The target is a nuclear transport factor 2 family protein from a Gammaproteobacteria bacterium.

Target sequence: MSRTSDIAEVRSIIEKYIQGSGTGDAELLRSIFHKDAVMMGAMGDDSMEGTPEPFFKMVDDAPPLLDSGADYLAEIVDIQVFGKAAIATLSEEGFFGMGFVDSFHLLNTDGEWKITSKVFNRD

Starting nanobody, numbered sequentially: QVQLQESGGGLVQAGGSLRLSCAASGSISRLKFVGWYRQAPGKQRELVAVIDDGGTNYADSVKGRFTISRDNAKNTVYLQMDSLRPEDTAVYYCNAILSYNEMEFYWGQGTQVTVSS

Co-folded model of the target and the binder:
């Protein structure tokens, strides 16, 4: 597979993250995260530390962002591919009224890209 | 077990004001994230305002008219609604996250706000 094809595949994974977040599709989100993924981030003076499972539950329990007037917008800032590993950066606003910058690490196992970590900061 | 209770709804004439309260009770001591939503008949529930340690945010339709605030000592969040319009008529719901590691939303039962012309 070419590097251009790998960048497009990684972009597709991040676009599914955006879609799952915006439409409230926790199953889609679970499908793009590695089973052993970690999720950590700063929430002002507080933090989230652990796995993505609480995030999936929140998305499942809440009204979808795109249907709730939250004005959800997201922009992929950067994608870099290093063989079977990748990093990506996403800027989000209107995520339940909050803004975030997210850093992703991804791994390709047997031709399938999955998110292995997300580290974020609440703006 | 945590429970959220909205209060302060009612009938008010256009141009009037109401203050909604969202109070938490139970074994949890502090609200970390609180949102107010509203749902008019036949419409989707929509976000109105949020407050957390990072600040506040408002839907465009209510900016300048509604103010969200909190009293952490009472585990209570307020929504001051000024310059009310008939289109603000809805059931208003609060929700809260009490632990970012759990990310569980707790929802209130709702309080009716009716704005007459």
């Amino acid at each position: 597979m070419s590097r251009t094809s790998d960048i497009a595949e990684v972009r597709s994974i991040i676009e599914k993250y955006i879609q799952g977040s915006g439409t409230g599709d926790a199953e889609l989100l679970r499908s793009i995260f590695h089973k052993d993924a970690v999720m950590m981030g700063a929430m002002g003076d507080d933090s989230m530390e652990g796995t993505p499972e609480p995030f999936f539950k929140m998305v499942d329990d809440a009204p979808p962002l795109l249907d709730s007037g939250a004005d959800y917008l997201a922009e992929i800032v950067d994608i870099q591919v290093f063989g079977k590993a990748a990093i990506a950066t996403l800027s989000e606003e209107g995520f339940f009224g909050m803004g975030f910058v997210d850093s992703f690490h991804l791994l390709n196992t047997d031709g399938e890209w999955k998110i292995t970590s997300k580290v974020f900061n609440r703006d | 077990q945590v429970q959220l209770q909205e209060s302060g709804g009612g009938l008010v004439q256009a141009g009037g004001s109401l203050r909604l309260s969202c109070a938490a009770s139970g074994s949890i001591s502090r609200l970390k994230f609180v949102g107010w939503y509203r749902q008019a008949p036949g419409k989707q529930r929509e976000l109105v305002a949020v407050i957390d340690d990072g600040g506040t945010n408002y839907a465009d339709s209510v900016k300048g008219r509604f103010t969200i605030s909190r009293d952490n000592a009472k585990n209570t969040v307020y929504l001051q609604m000024d310059s009310l319009r008939p289109e603000d008529t809805a059931v208003y719901y609060c929700n809260a996250i009490l632990s970012y590691n759990e990310m569980e939303f707790y929802w209130g039962q709702g309080t009716q706000v009716t704005v007459s012309s």

All structures and binding outcomes here are computed predictions, and none has been measured.

Problem: Is D53→S, in the nanobody's CDR2, predicted to reduce affinity?

Solution: No, predicted affinity stays about level. Serine removes a negative charge near the target's acidic D46 and hydrogen-bonds to the backbone of target M43, but neither change brings a clear benefit. The starting design remains the baseline.

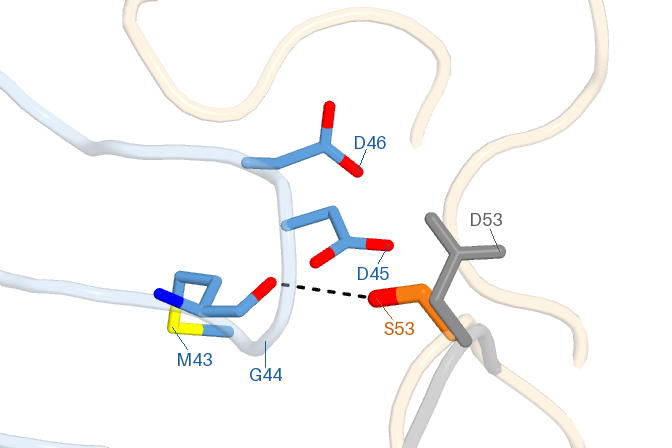
D53→S near target M43 and D46, with the old side chain gray, the new one orange and target residues blue. Only one of the repeated predictions is pictured each time, with dashes for its possible hydrogen bonds; the description keeps to bonds found in a majority of the models.

Problem: Does F105→V, in CDR3, sacrifice modelled binding strength?

Solution: Yes, modelled strength falls. Phenylalanine rests against target M58, A62 and F96, and with valine no reliable pose emerges. This hydrophobic patch probably needs more bulk than valine offers.

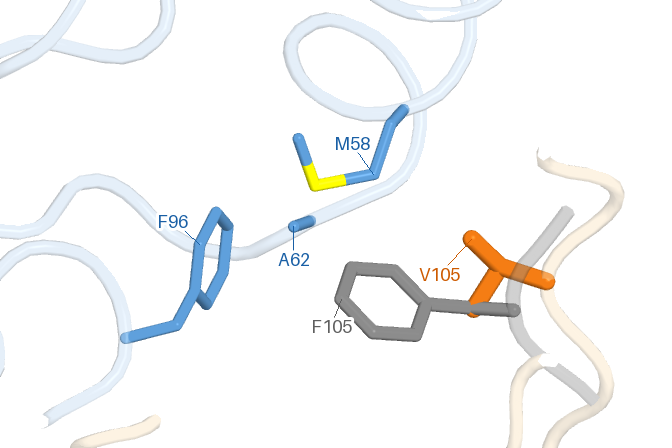
F105→V beside target M58, A62 and F96.

Problem: Is D52→P + Y100→L worth pursuing for predicted binding?

Solution: No, it is predicted to bind worse. The pair removes CDR2's salt bridge to target R122 and a CDR3 ring lying against target M43 and D46. The variant cannot be placed with confidence, and either substitution could be responsible.

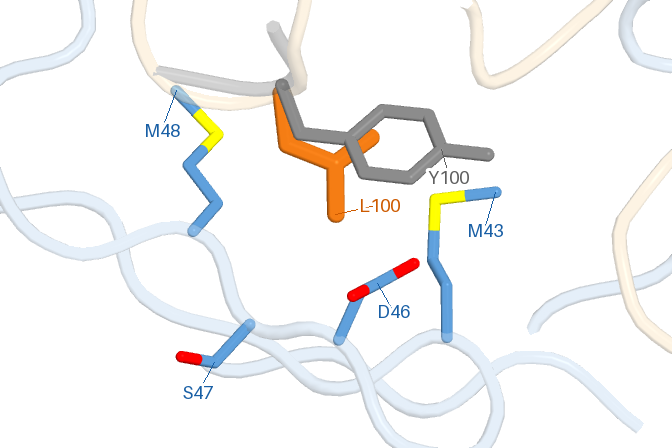
Y100→L near target M43, D46, S47 and M48.

Problem: After F33→V, in CDR1, is the nanobody expected to bind more or less avidly?

Solution: Less avidly, the prediction suggests. Phenylalanine leans on target M98, which valine only grazes, and the neighboring binder K32 stops packing against target D46. The shorter side chain seems unable to span the gap.

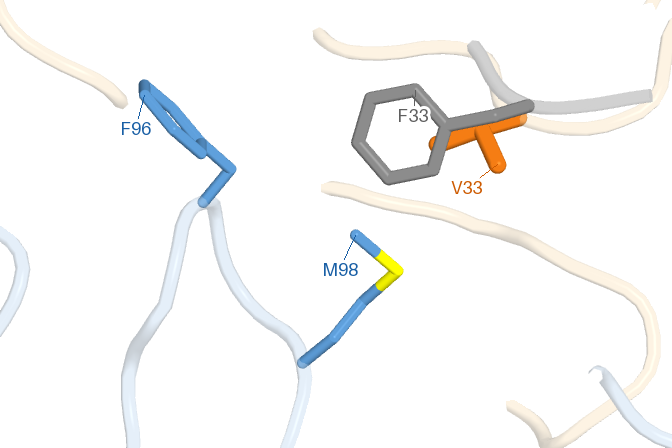
F33→V near target F96 and M98.

Problem: Does E102→D, in CDR3, lower computed affinity?

Solution: No, computed affinity hardly moves. Both acids only brush target P54, and binder E104 loses its packing against target K57 at no evident cost. The baseline is still the starting design.

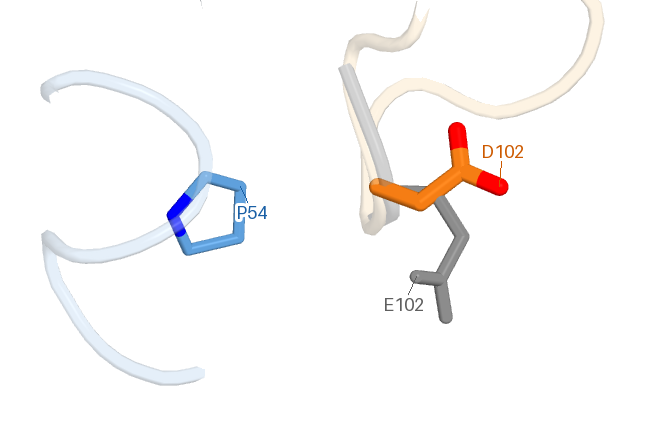
E102→D beside target P54.

Problem: Does N57→F + M103→L give up predicted binding strength?

Solution: No, predicted strength improves. In CDR2, F57 forfeits asparagine's hydrogen bond to the backbone of target G97 but still lies against that residue. In CDR3, leucine keeps methionine's contacts with target P54 and M58 and adds M48 and F55. Binder F33 also reaches target F96, while E104 stops packing against target K57.

Broader hydrophobic contact may explain the gain, though neither substitution can be credited alone. Both enter the baseline.

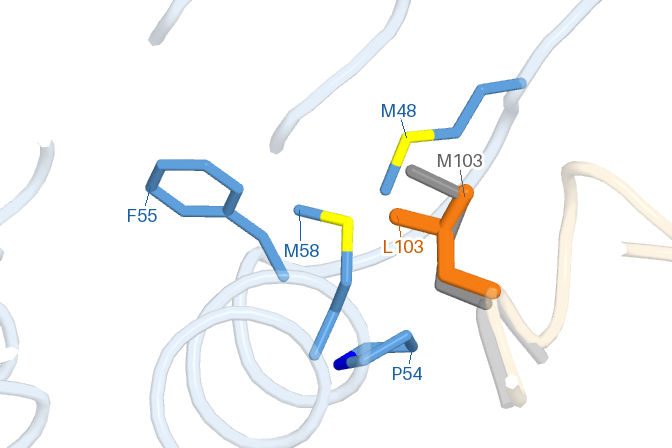
M103→L among target M48, P54, F55 and M58.

Problem: Is Y100→M a promising route to better modelled binding?

Solution: No, modelled binding is worse. Methionine retains the contact with target M43 but loses D46. A flexible chain apparently covers this surface less well than tyrosine's broad ring.

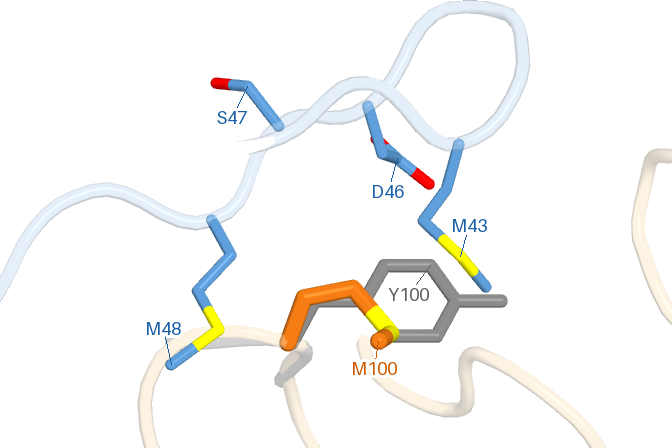
Y100→M near target M43, D46, S47 and M48.

Problem: With L103→D + F105→W, is binding predicted to be more or less avid?

Solution: Much less avid, by prediction. Aspartate makes no lasting contact where leucine met target M48, P54, F55 and M58. Tryptophan keeps target M58 but exchanges A62 and F96 for D61. A charge facing a hydrophobic patch and an oversized ring are both plausible causes, and this round cannot separate them.

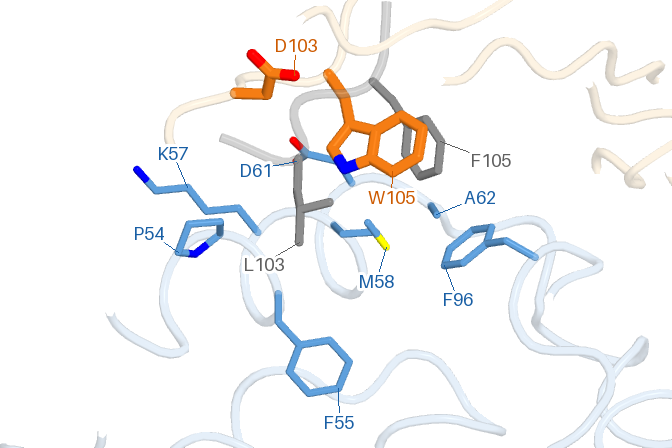
L103→D + F105→W near target P54, F55, M58, D61, A62 and F96.

Problem: Is Y100→T expected to reduce affinity?

Solution: Yes, expected affinity drops sharply. Threonine keeps no steady hold on the target, giving up M43 and D46. Although binder F57 picks up target A70, binder F33 loses target F96, and binder L47 and N101 lose their hydrogen bonds to the backbone of target S68 and E49. Such scattered losses suggest that tyrosine helps seat the whole nanobody.

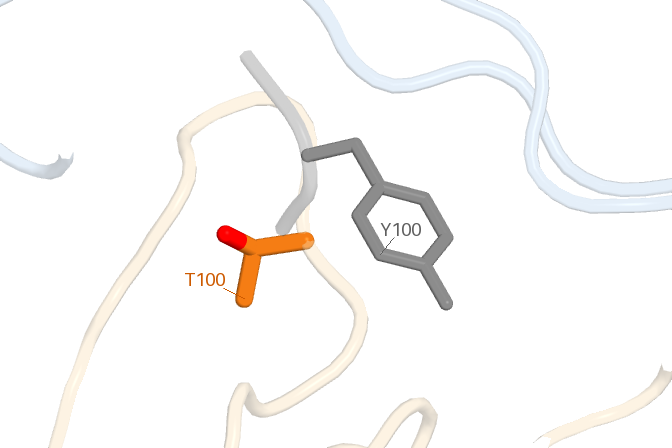
Y100→T, with the old binder overlaid on the new pose and no target residue close enough to draw.

Problem: Does D53→Q + L103→T cost any computed binding strength?

Solution: Yes, computed strength declines. Glutamine hydrogen-bonds to target D46 and the M43 backbone and lies against R122. Threonine, however, touches target E53 and P54, leaving M48, F55 and M58. The nanobody shifts, binder F105 loses target A62 and F96, and binder L47 loses its bond to target S68. The new polar contacts seem not to repay these losses, though the two substitutions' effects are entangled.

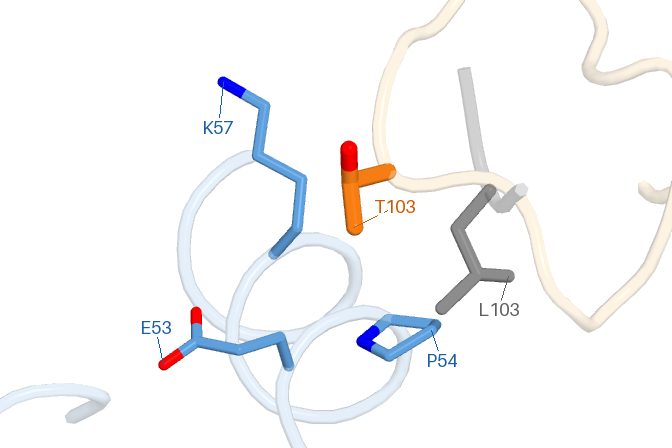
L103→T near target E53, P54 and K57, with the old binder overlaid on the new pose.

Problem: Is E102→T worth adopting for predicted binding?

Solution: Not for binding, which is predicted to stay much the same. Like glutamate, threonine only skims target P54, so the charge here appears dispensable. The baseline keeps E102.

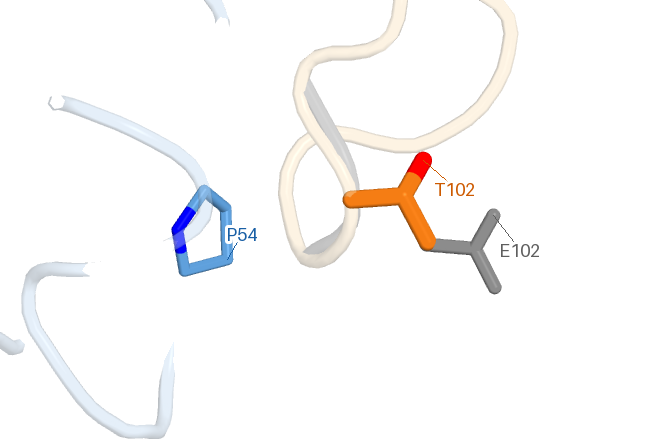
E102→T beside target P54.

Problem: After V50→L + L103→I, does the modelled nanobody bind more or less avidly?

Solution: Apparently neither, as modelled binding is about unchanged. In CDR2, leucine presses on target F96, which valine scarcely reached. Isoleucine keeps target P54 and M58 but swaps M48 and F55 for K57.

The pose moves: binder F33 gains target M58, binder D52 gains target M98, and binder F57 passes from target G97 to F96. Meanwhile binder F105 loses target F96, and the backbone bond to target S68 breaks. Gains and losses may cancel, and the baseline stands.

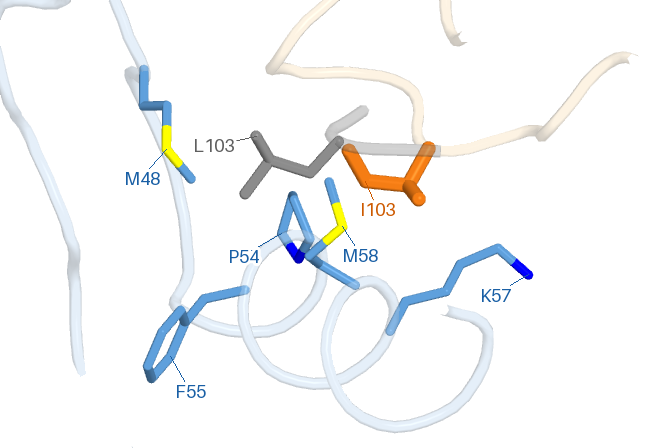
L103→I near target M48, P54, F55, K57 and M58.

Problem: Does L103→V diminish predicted affinity?

Solution: Yes, predicted affinity falls. Valine touches target P54, K57 and M58 but misses M48 and F55, and binder F105 loses target F96. New contacts elsewhere, with target M58, S68 and the S47 backbone, do not compensate. Isoleucine met the same three residues without an overall penalty, but it is larger and came with V50→L. Hydrophobic size therefore seems to matter here.

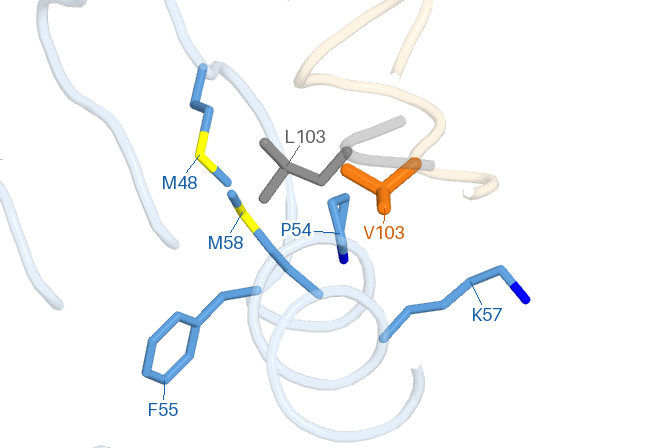
L103→V near target M48, P54, F55, K57 and M58.

Problem: Does F33→Y sacrifice expected binding strength?

Solution: No, expected strength rises greatly. The ring still sits against target F96 and M98, and its added hydroxyl allows a hydrogen bond to the F96 backbone. Binder V50 also settles against target G97, and binder F57 against target A70. Tyrosine probably succeeds by adding a polar anchor while preserving the packing that valine lost. Y33 joins the baseline.

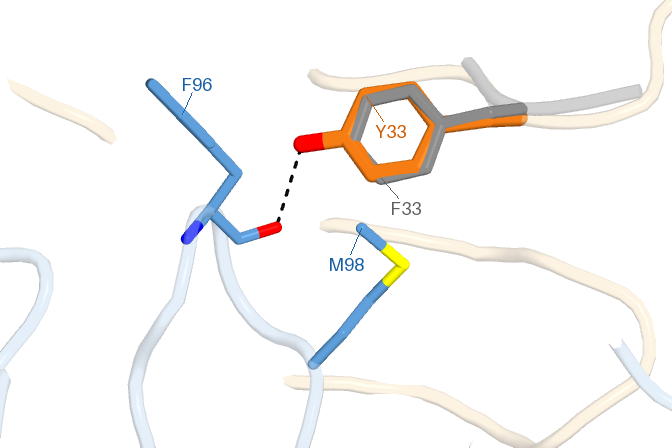
F33→Y beside target F96 and M98.

Problem: Does G55→Q, in CDR2, merit pursuit for computed binding?

Solution: No, computed binding worsens. Glycine barely reached target R122, whereas glutamine hydrogen-bonds to the backbone of target D123. Binder D52 gains packing against target R122, while binder V50 loses target G97. These contacts do not clearly explain the decline; the loop may need glycine's flexibility.

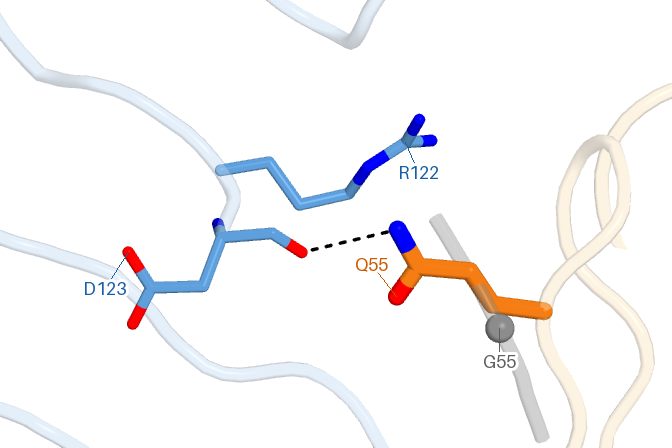
G55→Q near target R122 and D123.

Problem: After G54→V, in CDR2, is predicted binding more or less avid?

Solution: More avid, the prediction indicates. Valine packs against target R122, which glycine hardly touched, plausibly using the hydrocarbon part of the arginine side chain. Binder Y100 gains target M48, and binder D53 no longer sits close to the like-charged target D46. V54 joins the baseline.

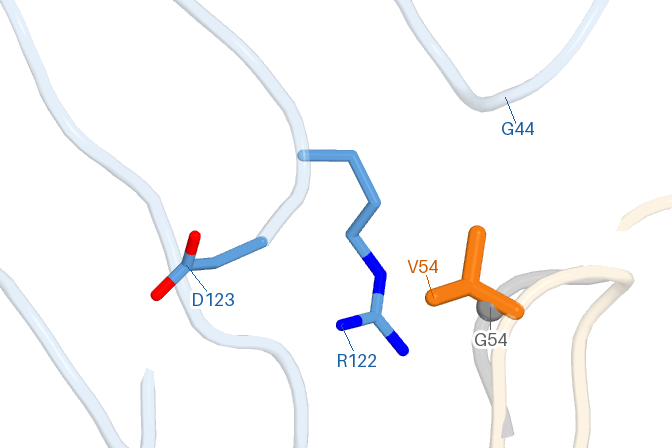
G54→V near target G44, R122 and D123.

The best design combines F33→Y + G54→V + N57→F + M103→L. It has a confidently modelled interface and is predicted to bind far better than the starting nanobody.

Final sequence: QVQLQESGGGLVQAGGSLRLSCAASGSISRLKYVGWYRQAPGKQRELVAVIDDVGTFYADSVKGRFTISRDNAKNTVYLQMDSLRPEDTAVYYCNAILSYNELEFYWGQGTQVTVSS

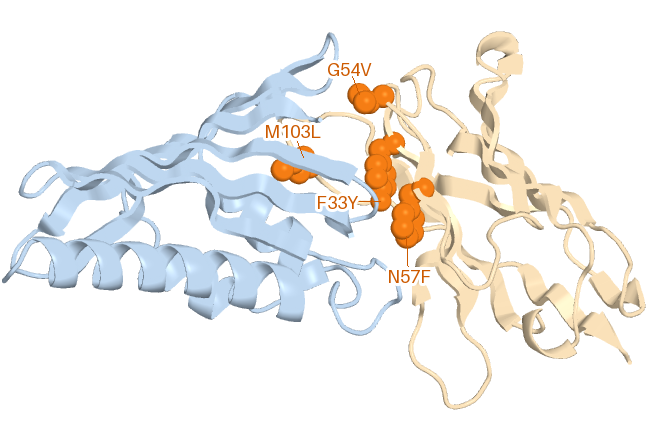
The final complex, with the target pale blue, the binder pale orange and the side chains that differ from the start as orange spheres.

The predictions favor a binder that covers this target's hydrophobic surface with well-fitted side chains. In CDR3, that means tyrosine at 100 against target M43, D46 and M48, leucine at 103 against target M48, P54, F55 and M58, and phenylalanine at 105 against target M58, A62 and F96. In CDR1, tyrosine at 33 supplies both packing and a hydrogen bond to the target's backbone. In CDR2, the favored design has valine at 54 against target R122 and phenylalanine at 57, tested only alongside L103, against target A70 and G97.

Salt bridges from binder K32 to target D46 and binder D52 to target R122 complete this core, while binder positions 53 and 102 tolerate the small polar replacements tried alone. The predictions argue against shrinking the side chains at binder positions 33, 100, 103 and 105 and against glutamine at 55. Polar residues at 103 also look unfavorable, though they appeared only in pairs. Extra hydrogen bonds seem most useful when the surrounding packing stays intact.